Q: Which surface of the target, a DUF2116 family Zn-ribbon domain-containing protein from Bacteroidota, does this minibinder cover?

Target: MEKVCKECGDKFAGRSDAKFCSDQCRSSFNNKENGYQSSYVRKINAVLRRNRKILSDLNTAEGTEVTASELGRKGFDFEFFTTTYTTPKGEMYQYCYDQGYIEKEPDVFVLVSMEDYD

Starting binder: GLSPEEEELLRKMEITQEELEKNIDKLYEKLKKYIEENYDGDEQEERIEELYRFMKSLKSYIRYRVFVYVHNGQFEEGLNWLRRKLRIIKKLN

A model of the two together, with the target as the first chain:
Amino acid sequence: MEKVCKECGDKFAGRSDAKFCSDQCRSSFNNKENGYQSSYVRKINAVLRRNRKILSDLNTAEGTEVTASELGRKGFDFEFFTTTYTTPKGEMYQYCYDQGYIEKEPDVFVLVSMEDYD
Amino acid sequence: GLSPEEEELLRKMEITQEELEKNIDKLYEKLKKYIEENYDGDEQEERIEELYRFMKSLKSYIRYRVFVYVHNGQFEEGLNWLRRKLRIIKKLN
């Protein structure tokens, strides 16, 4: 059966389930796939760093308050944070590395920082 | 441990959230079409990217709020919040 190699595009004879014309093309295709996975990890890290920078840039004074819309205009992604901290009183902070926030009431965020975060 | 009432409220929250996010997607497509009709070139691309990021951020906030309501056992409050947001977004469509 004449088939088309998924990597190089050359025609080759092979079984109906064959995808590559050679082991070299199979290895090259798989290596590109692994590179995409590493790129995805870097993209997630970039989102976390962007969130951190948004928080840091907005946190110009102690007690700074912002809204979800203000964060949204900067492209803040609320699904990505590195850790949470809940006080004994049940107050839940979210952190992107050393920059954090707490929603004291719906839509009202107070920005915080871990000054000693190593 | 959730009571039957709490399980039903959580199920309603899940359904309402799904509908809300679908309506945000519809709003995105409507606004994207407006940008495509009124801008071109690099400016069009920039405005569409900004819109996309804003709408993605809005959905992420909704997911965050749902997480908080569920974590705190505030199922009725969460359902009411989702229904209010759904009404607002539907009016913009």
């Amino acid at each position: 059966m004449e088939k088309v190699c998924k990597e190089c595009g050359d025609k080759f004879a092979g079984r109906s389930d064959a995808k590559f014309c050679s082991d070299q093309c199979r290895s090259s295709f798989n290596n590109k796939e692994n590179g995409y996975q590493s790129s995805y990890v870097r993209k997630i890290n970039a989102v976390l760093r962007r969130n951190r920078k948004i928080l840091s840039d907005l946190n110009t004074a102690e007690g700074t308050e912002v809204t979800a819309s203000e964060l949204g205009r900067k492209g803040f992604d609320f699904e990505f944070f590195t850790t949470t901290y809940t006080t004994p009183k049940g107050e839940m902070y979210q952190y992107c590395y050393d920059q954090g926030y707490i929603e004291k009431e719906p839509d009202v965020f107070v920005l915080v920082s871990m000054e000693d975060y190593d | 441990g959730l009571s039957p009432e709490e399980e039903e409220l959580l199920r309603k929250m899940e359904i309402t959230q799904e509908e809300l996010e679908k309506n945000i997607d519809k709003l995105y497509e409507k606004l994207k079409k407006y940008i495509e009709e009124n801008y071109d070139g690099d400016e069009q691309e920039e405005r569409i990217e900004e819109l996309y990021r804003f709408m993605k951020s809005l959905k992420s906030y909704i997911r965050y709020r749902v997480f908080v309501y569920v974590h705190n056992g505030q199922f009725e409050e969460g359902l009411n919040w989702l229904r209010r947001k759904l009404r607002i977004i539907k009016k913009l469509n």

A: The binder's second helix lies across a target helix bearing Ala68 and Gly72, a loop bearing Phe78 and Glu79, and strands bearing Glu103 and Phe109. All structures and binding changes here are computed, not measured.

Q: With the starting binder as the baseline, is p.Arg53Phe with p.Ser60Asn a downgrade?

A: Yes, a large predicted downgrade. Both swaps are in helix 2, where Arg53 sits near the like-charged target Arg50, and Ser60 nestles against target Asp77 and Phe78, hydrogen-bonding to the latter's backbone. The variant has no reliable placement. Perhaps asparagine fits that loop poorly.

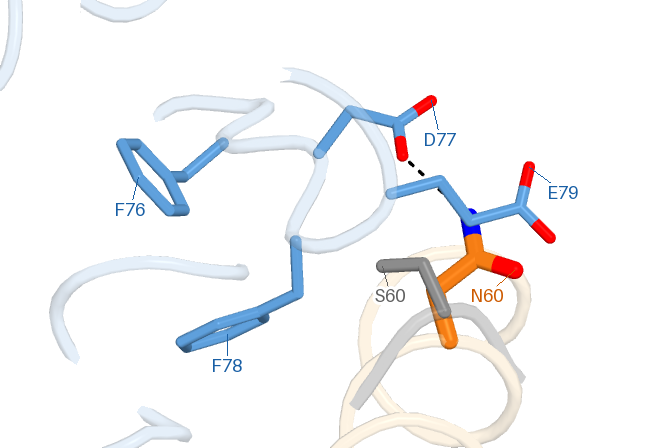
p.Ser60Asn beside target Asp77 and Phe78, with the old side chain gray, the new orange and target residues blue. In every panel, a dashed line is a polar contact in that particular model; a bond that most other predictions lack is treated as absent in the text.

Q: Does p.Lys56Met with p.Tyr61Asn improve binding?

A: No, predicted binding is far worse, and the docking is uncertain. In helix 2, Lys56 only grazes target Asp77, but Tyr61 contacts target Ala68, Phe78 and Phe109 and hydrogen-bonds to Glu103 and the Asp107 backbone. Losing its ring is the likelier cause.

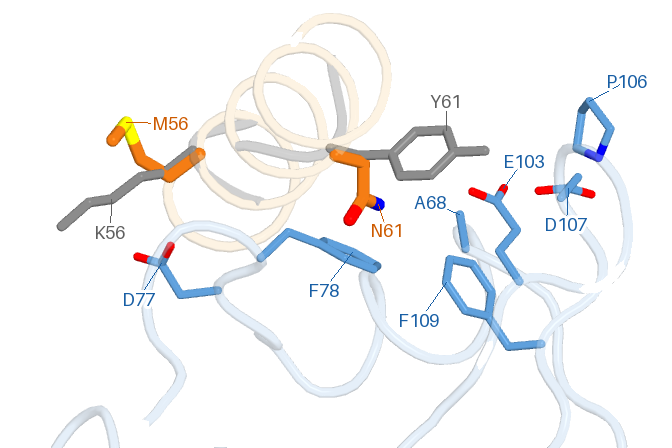
p.Tyr61Asn and p.Lys56Met overlaid on the baseline pose, with target Asp77, Phe78 and Glu103.

Q: How does p.Ser57Phe with p.Phe67Arg rank?

A: Far above the baseline in prediction, so both helix 2 swaps carry forward. Ser57 touches target Gly72 and hydrogen-bonds to the Phe76 backbone; Phe57 instead covers target Ala68, Leu71, Gly72 and Phe78, a greasy patch suited to a ring. Phe67 has no stable contact, whereas Arg67 hydrogen-bonds to the target's Phe78 backbone and leans on its Phe81.

Elsewhere, binder Tyr64 gains target Tyr101 and the Glu103 backbone, while binder Phe54 lets go of the target and Tyr61 loses its Asp107 bond. Either swap could drive the gain.

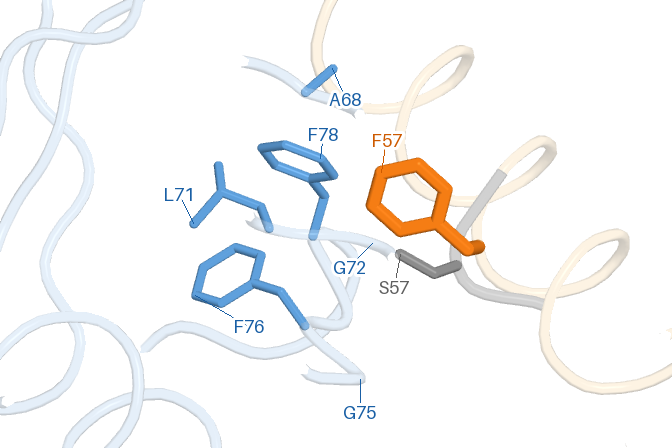
p.Ser57Phe with target Ala68, Leu71, Gly72 and Phe78.

Q: Would p.Thr16Val with p.Asp40Gly bind better or worse?

A: Neither, by prediction, so the baseline stays. These helix 1 and loop positions make no lasting target contact before or after.

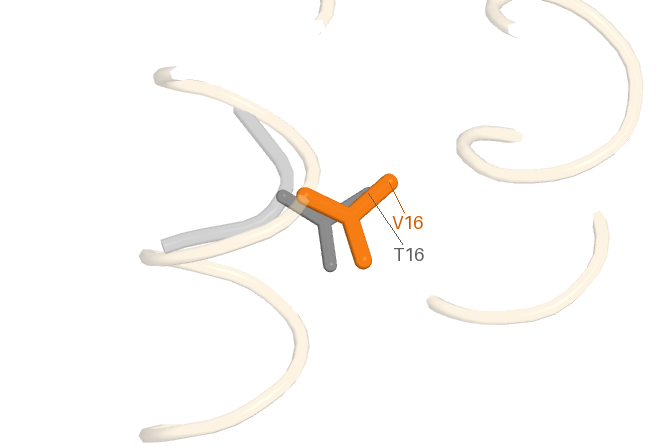
p.Thr16Val, with no target residue nearby.

Q: Should p.Ser60Phe with p.Tyr61Lys count as a downgrade?

A: Yes, a severe predicted one, with no dependable pose. Phenylalanine cannot make Ser60's side-chain hydrogen bond and may crowd the target loop. Lysine could pair with target Glu103, but lacks Tyr61's flat face for target Phe78 and Phe109.

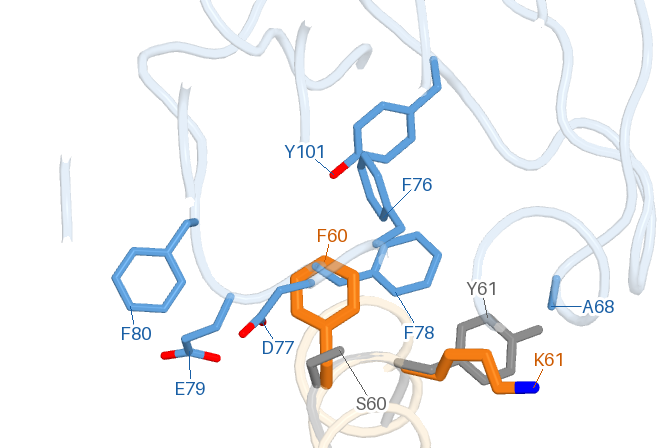
p.Ser60Phe and p.Tyr61Lys overlaid on the baseline pose, with target Ala68, Asp77 and Phe78.

Q: Does p.Tyr64Thr with p.His71Leu strengthen binding?

A: No, it is modelled as far weaker and cannot be placed reliably. Along helix 2, Tyr64 lies against target Phe78, Gln94, Tyr101, Glu103 and Phe109, while His71 touches target Met92 and hydrogen-bonds to Thr86. Threonine is probably too short for that span, and leucine's side chain cannot hydrogen-bond.

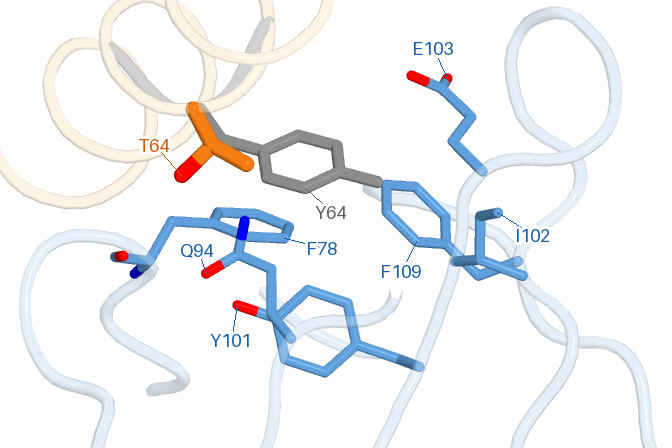
p.Tyr64Thr overlaid on the baseline pose, with target Phe78, Tyr101 and Phe109.

Q: Where does p.Phe57Glu with p.Tyr64Arg rank?

A: Far below the baseline in prediction, with its position unresolved. Two rings resting on largely nonpolar target surface become charges, which are probably costly to bury.

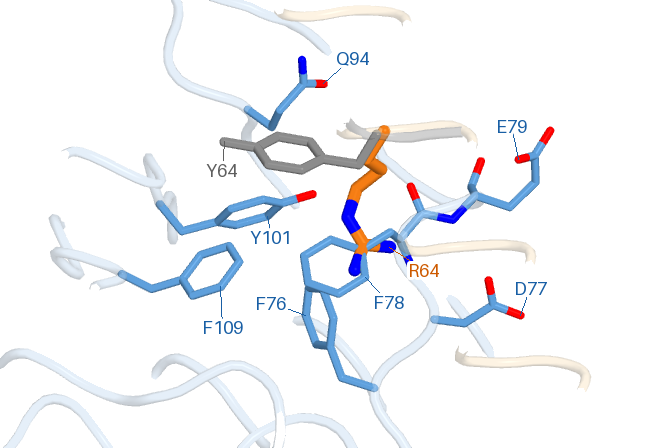
p.Tyr64Arg overlaid on the baseline pose, with target Phe78, Gln94 and Tyr101.

Q: Would p.Phe57Trp with p.Tyr61Trp be better or worse to order?

A: Worse; predicted binding drops sharply. Trp57 gains a hydrogen bond to the target's Ala68 backbone but loses its Leu71. Trp61 touches target Ala68 and Phe78, giving up Tyr61's contacts with Glu103 and Phe109. Despite new contacts farther along the helix, the larger rings seem to fit less well.

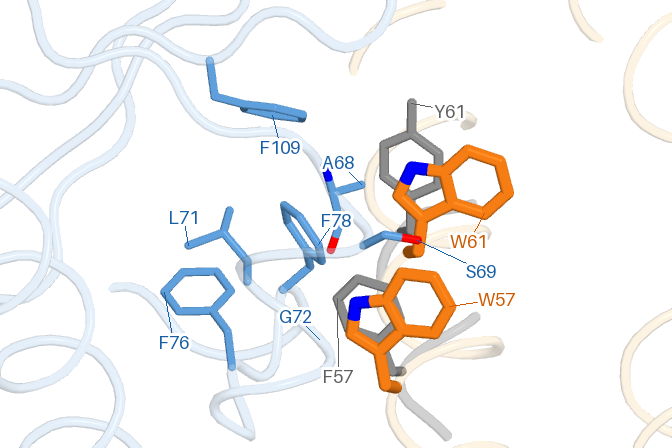
p.Phe57Trp and p.Tyr61Trp with target Ala68, Leu71, Phe78 and Phe109.

Q: Is p.Phe57Met with p.Arg65Tyr a step down?

A: Yes, a big predicted step down, with no trustworthy docking. Flexible methionine may cover the greasy patch less well than Phe57, and tyrosine cannot keep the salt bridge from Arg65, in helix 2, to target Glu103.

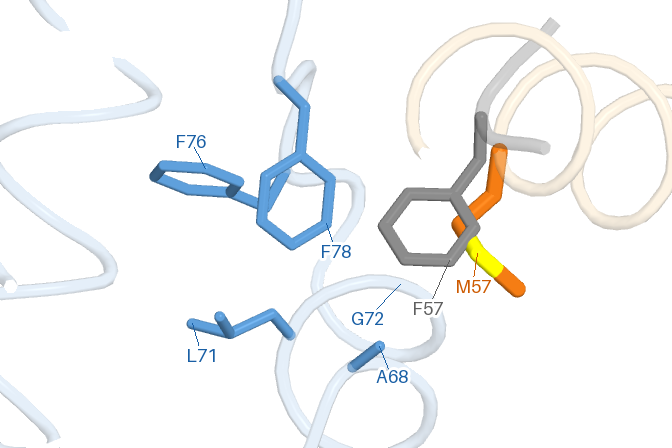
p.Phe57Met with target Ala68, Leu71 and Phe78.

Q: Does p.Phe54Thr with p.Arg63Gly help binding?

A: Yes, predicted binding rises, and this becomes the baseline. In helix 2, neither Phe54 nor Thr54 holds the target, and Gly63 gives up Arg63's salt bridge to target Glu79. Meanwhile, binder Phe57 gains target Phe76, and binder Arg67 hydrogen-bonds to target Gln94. The helix may settle more snugly, though neither swap can be credited alone.

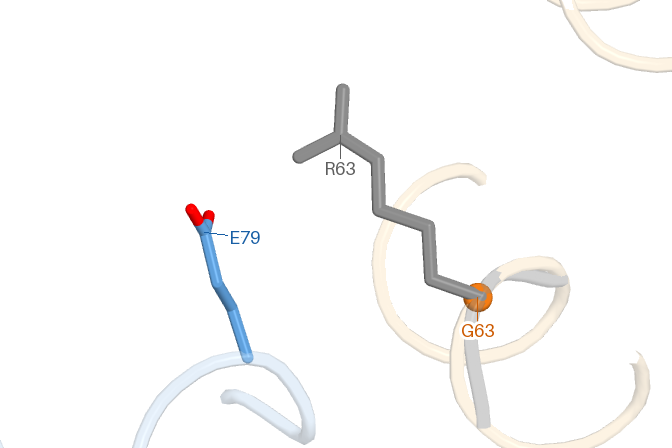
p.Arg63Gly with target Glu79.

Q: How does p.Tyr61Arg with p.Tyr64Gly compare?

A: It is predicted far below the baseline, without a credible pose. Both tyrosines contact target Phe78 and Phe109 and hydrogen-bond to Glu103. Arginine probably replaces that packing poorly, and glycine has no side chain to offer.

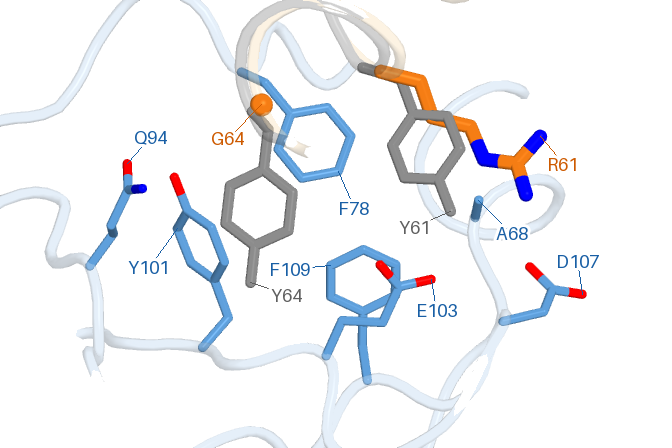
p.Tyr61Arg and p.Tyr64Gly overlaid on the baseline pose, with target Phe78, Glu103 and Phe109.

Q: Would p.Glu76Lys with p.Trp81Phe bind better or worse?

A: Worse; predicted binding drops. Both helix 3 positions stay off the target, so the contacts do not explain it.

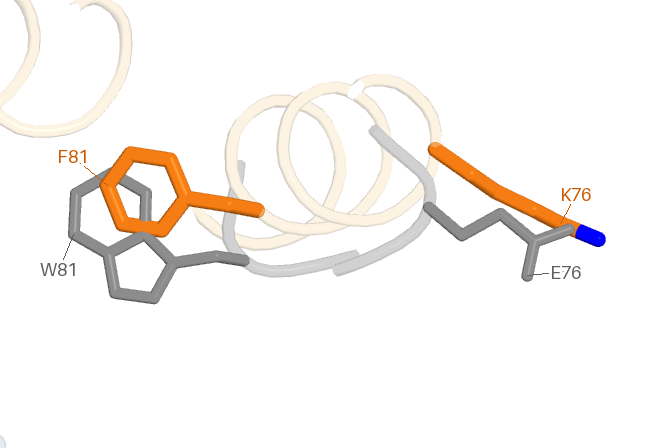
p.Glu76Lys and p.Trp81Phe, with no target residue nearby.

Q: Is p.Phe57Leu with p.Arg65Ala a downgrade?

A: Yes, a steep one in the model, and its placement is doubtful. Leucine offers the greasy patch less surface than Phe57, and alanine removes Arg65's salt bridge to target Glu103. Either could matter.

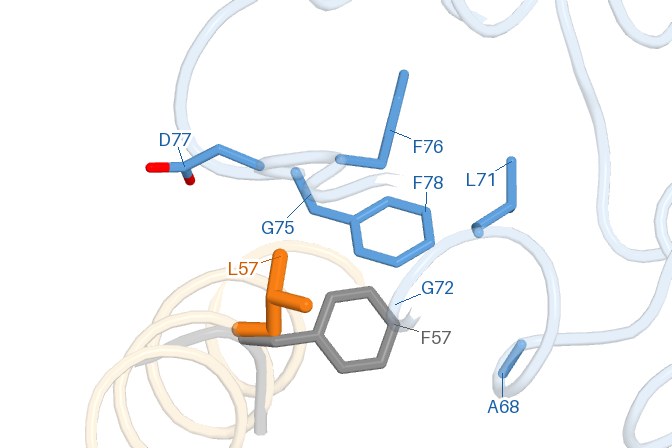
p.Phe57Leu overlaid on the baseline pose, with target Leu71, Phe76 and Phe78.

Q: Does p.Gly1Ser with p.Lys91Ser improve binding?

A: No, it is expected to bind worse. These positions, at the N-terminus and in helix 3, never grip the target. Yet binder Phe57 loses target Leu71, and binder Tyr61 loses target Glu103 as Tyr64 gains a hydrogen bond to it, suggesting an indirect shift.

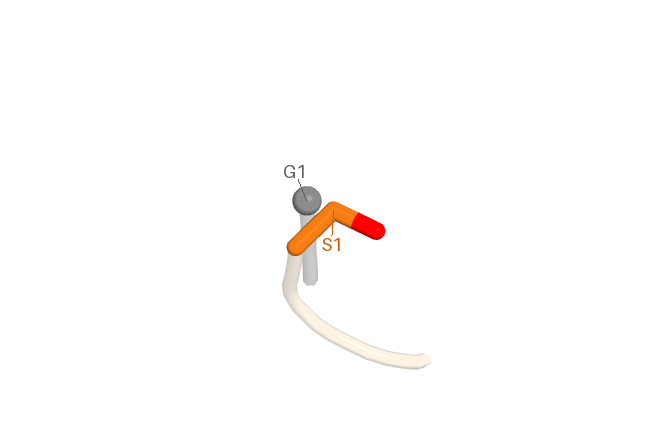
p.Gly1Ser, with no target residue nearby.

Q: How does p.Glu7Arg with p.Ile88Glu rank?

A: Level with the baseline in prediction, so it is not kept. The charges change in helices 1 and 3, without steady target contact either way.

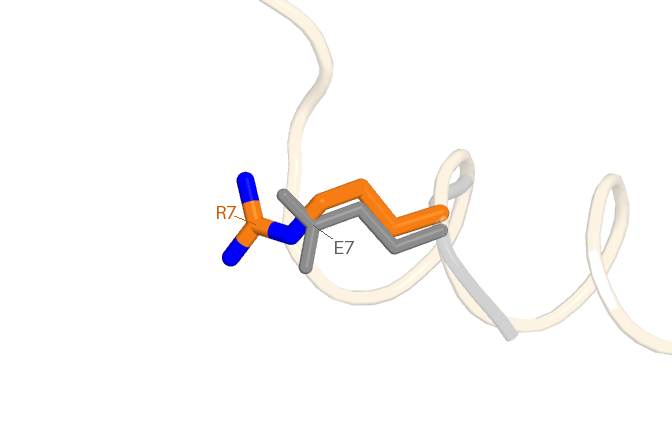
p.Glu7Arg, with no target residue nearby.

Q: Is p.Glu14Arg with p.Arg84Lys a better or worse one to order?

A: Neither; computed binding is about the same, and the baseline stands. The helix 1 charge reversal and the conservative helix 3 swap both remain off the interface.

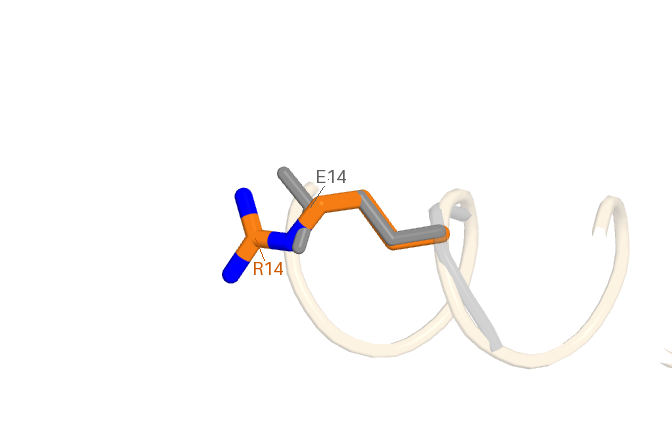
p.Glu14Arg, with no target residue nearby.

Q: Should p.Asn23Glu with p.Lys91Ser be considered a downgrade?

A: No, it is a predicted lateral move and is not carried forward. Neither position, in helix 1 or helix 3, engages the target before or after.

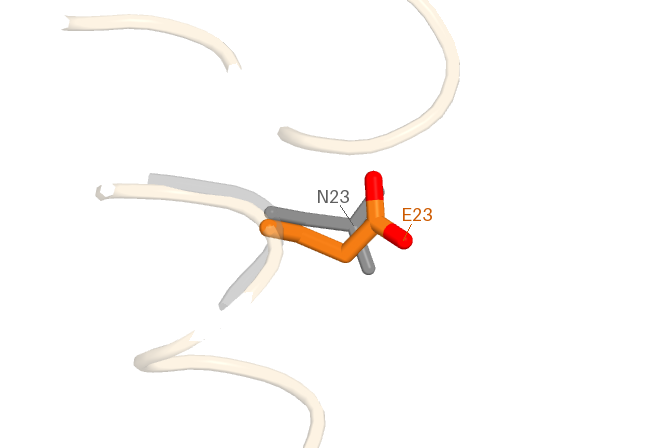
p.Asn23Glu, with no target residue nearby.

Q: Does p.Gly1Ser with p.Glu7Arg bind better?

A: No, predicted binding falls. Neither position holds the target, though binder Arg65 stops nestling against target Glu103. Both trials containing p.Gly1Ser decline, while its partners appear in neutral pairs, so it is the suspect, for reasons that remain unclear.

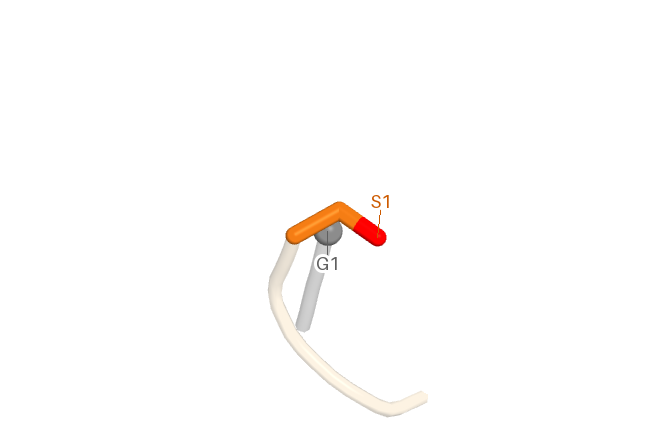
p.Gly1Ser, with no target residue nearby.

Q: Where does p.Phe57Leu with p.Val68His rank?

A: Far below the baseline, by prediction. In helix 2, His68 rests on target Met92, which Val68 only brushes. But Leu57 keeps just target Gly72 and Phe78, losing Ala68, Leu71 and Phe76, which plausibly outweighs that gain.

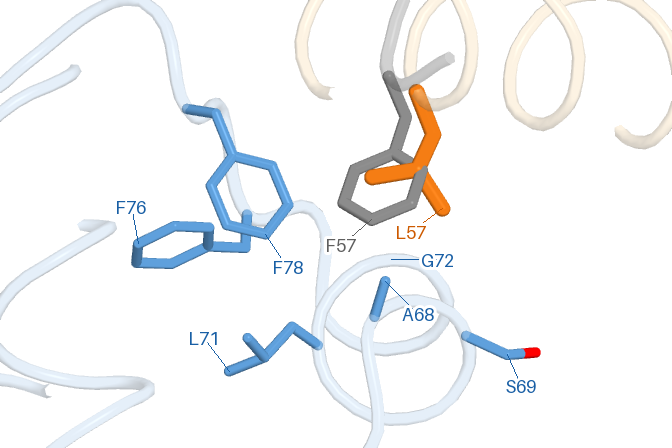
p.Phe57Leu with target Ala68, Leu71, Gly72, Phe76 and Phe78.

Q: Which design comes out best overall?

A: The one carrying p.Phe54Thr, p.Ser57Phe, p.Arg63Gly and p.Phe67Arg. It is predicted to bind far better than the start, with a confidently modelled interface.

Final binder: GLSPEEEELLRKMEITQEELEKNIDKLYEKLKKYIEENYDGDEQEERIEELYRTMKFLKSYIGYRVRVYVHNGQFEEGLNWLRRKLRIIKKLN

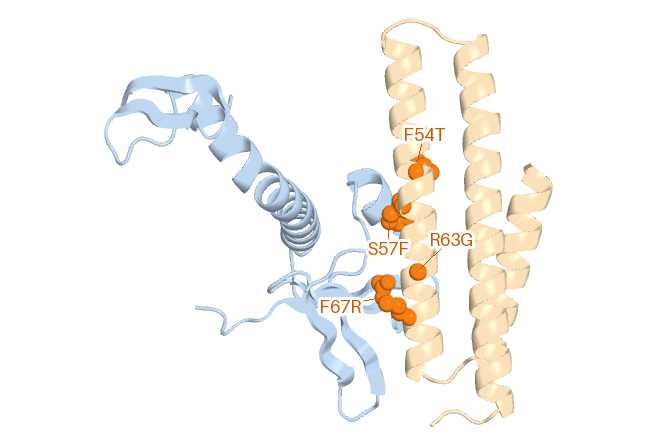
The final complex, target pale blue and binder pale orange, with side chains that differ from the start as orange spheres.

Q: What does this target want from a binder?

A: The predictions favor three rings on helix 2, gathered around target Phe78: Phe57 over the greasy patch on the target's helix, and Tyr61 and Tyr64 against target Phe109, hydrogen-bonding to Glu103. Around them, they favor a small Ser60 and a long Arg67 bonding to the target's Phe78 backbone, a positive Arg65 for target Glu103, and a polar His71 for target Thr86. The salt bridge to target Glu79 appears dispensable.

They disfavor replacing those rings with smaller, charged or bulkier side chains, or enlarging Ser60, although every swap comes paired, so individual blame is inferred. Swaps away from the interface bring no predicted gain, and some do harm.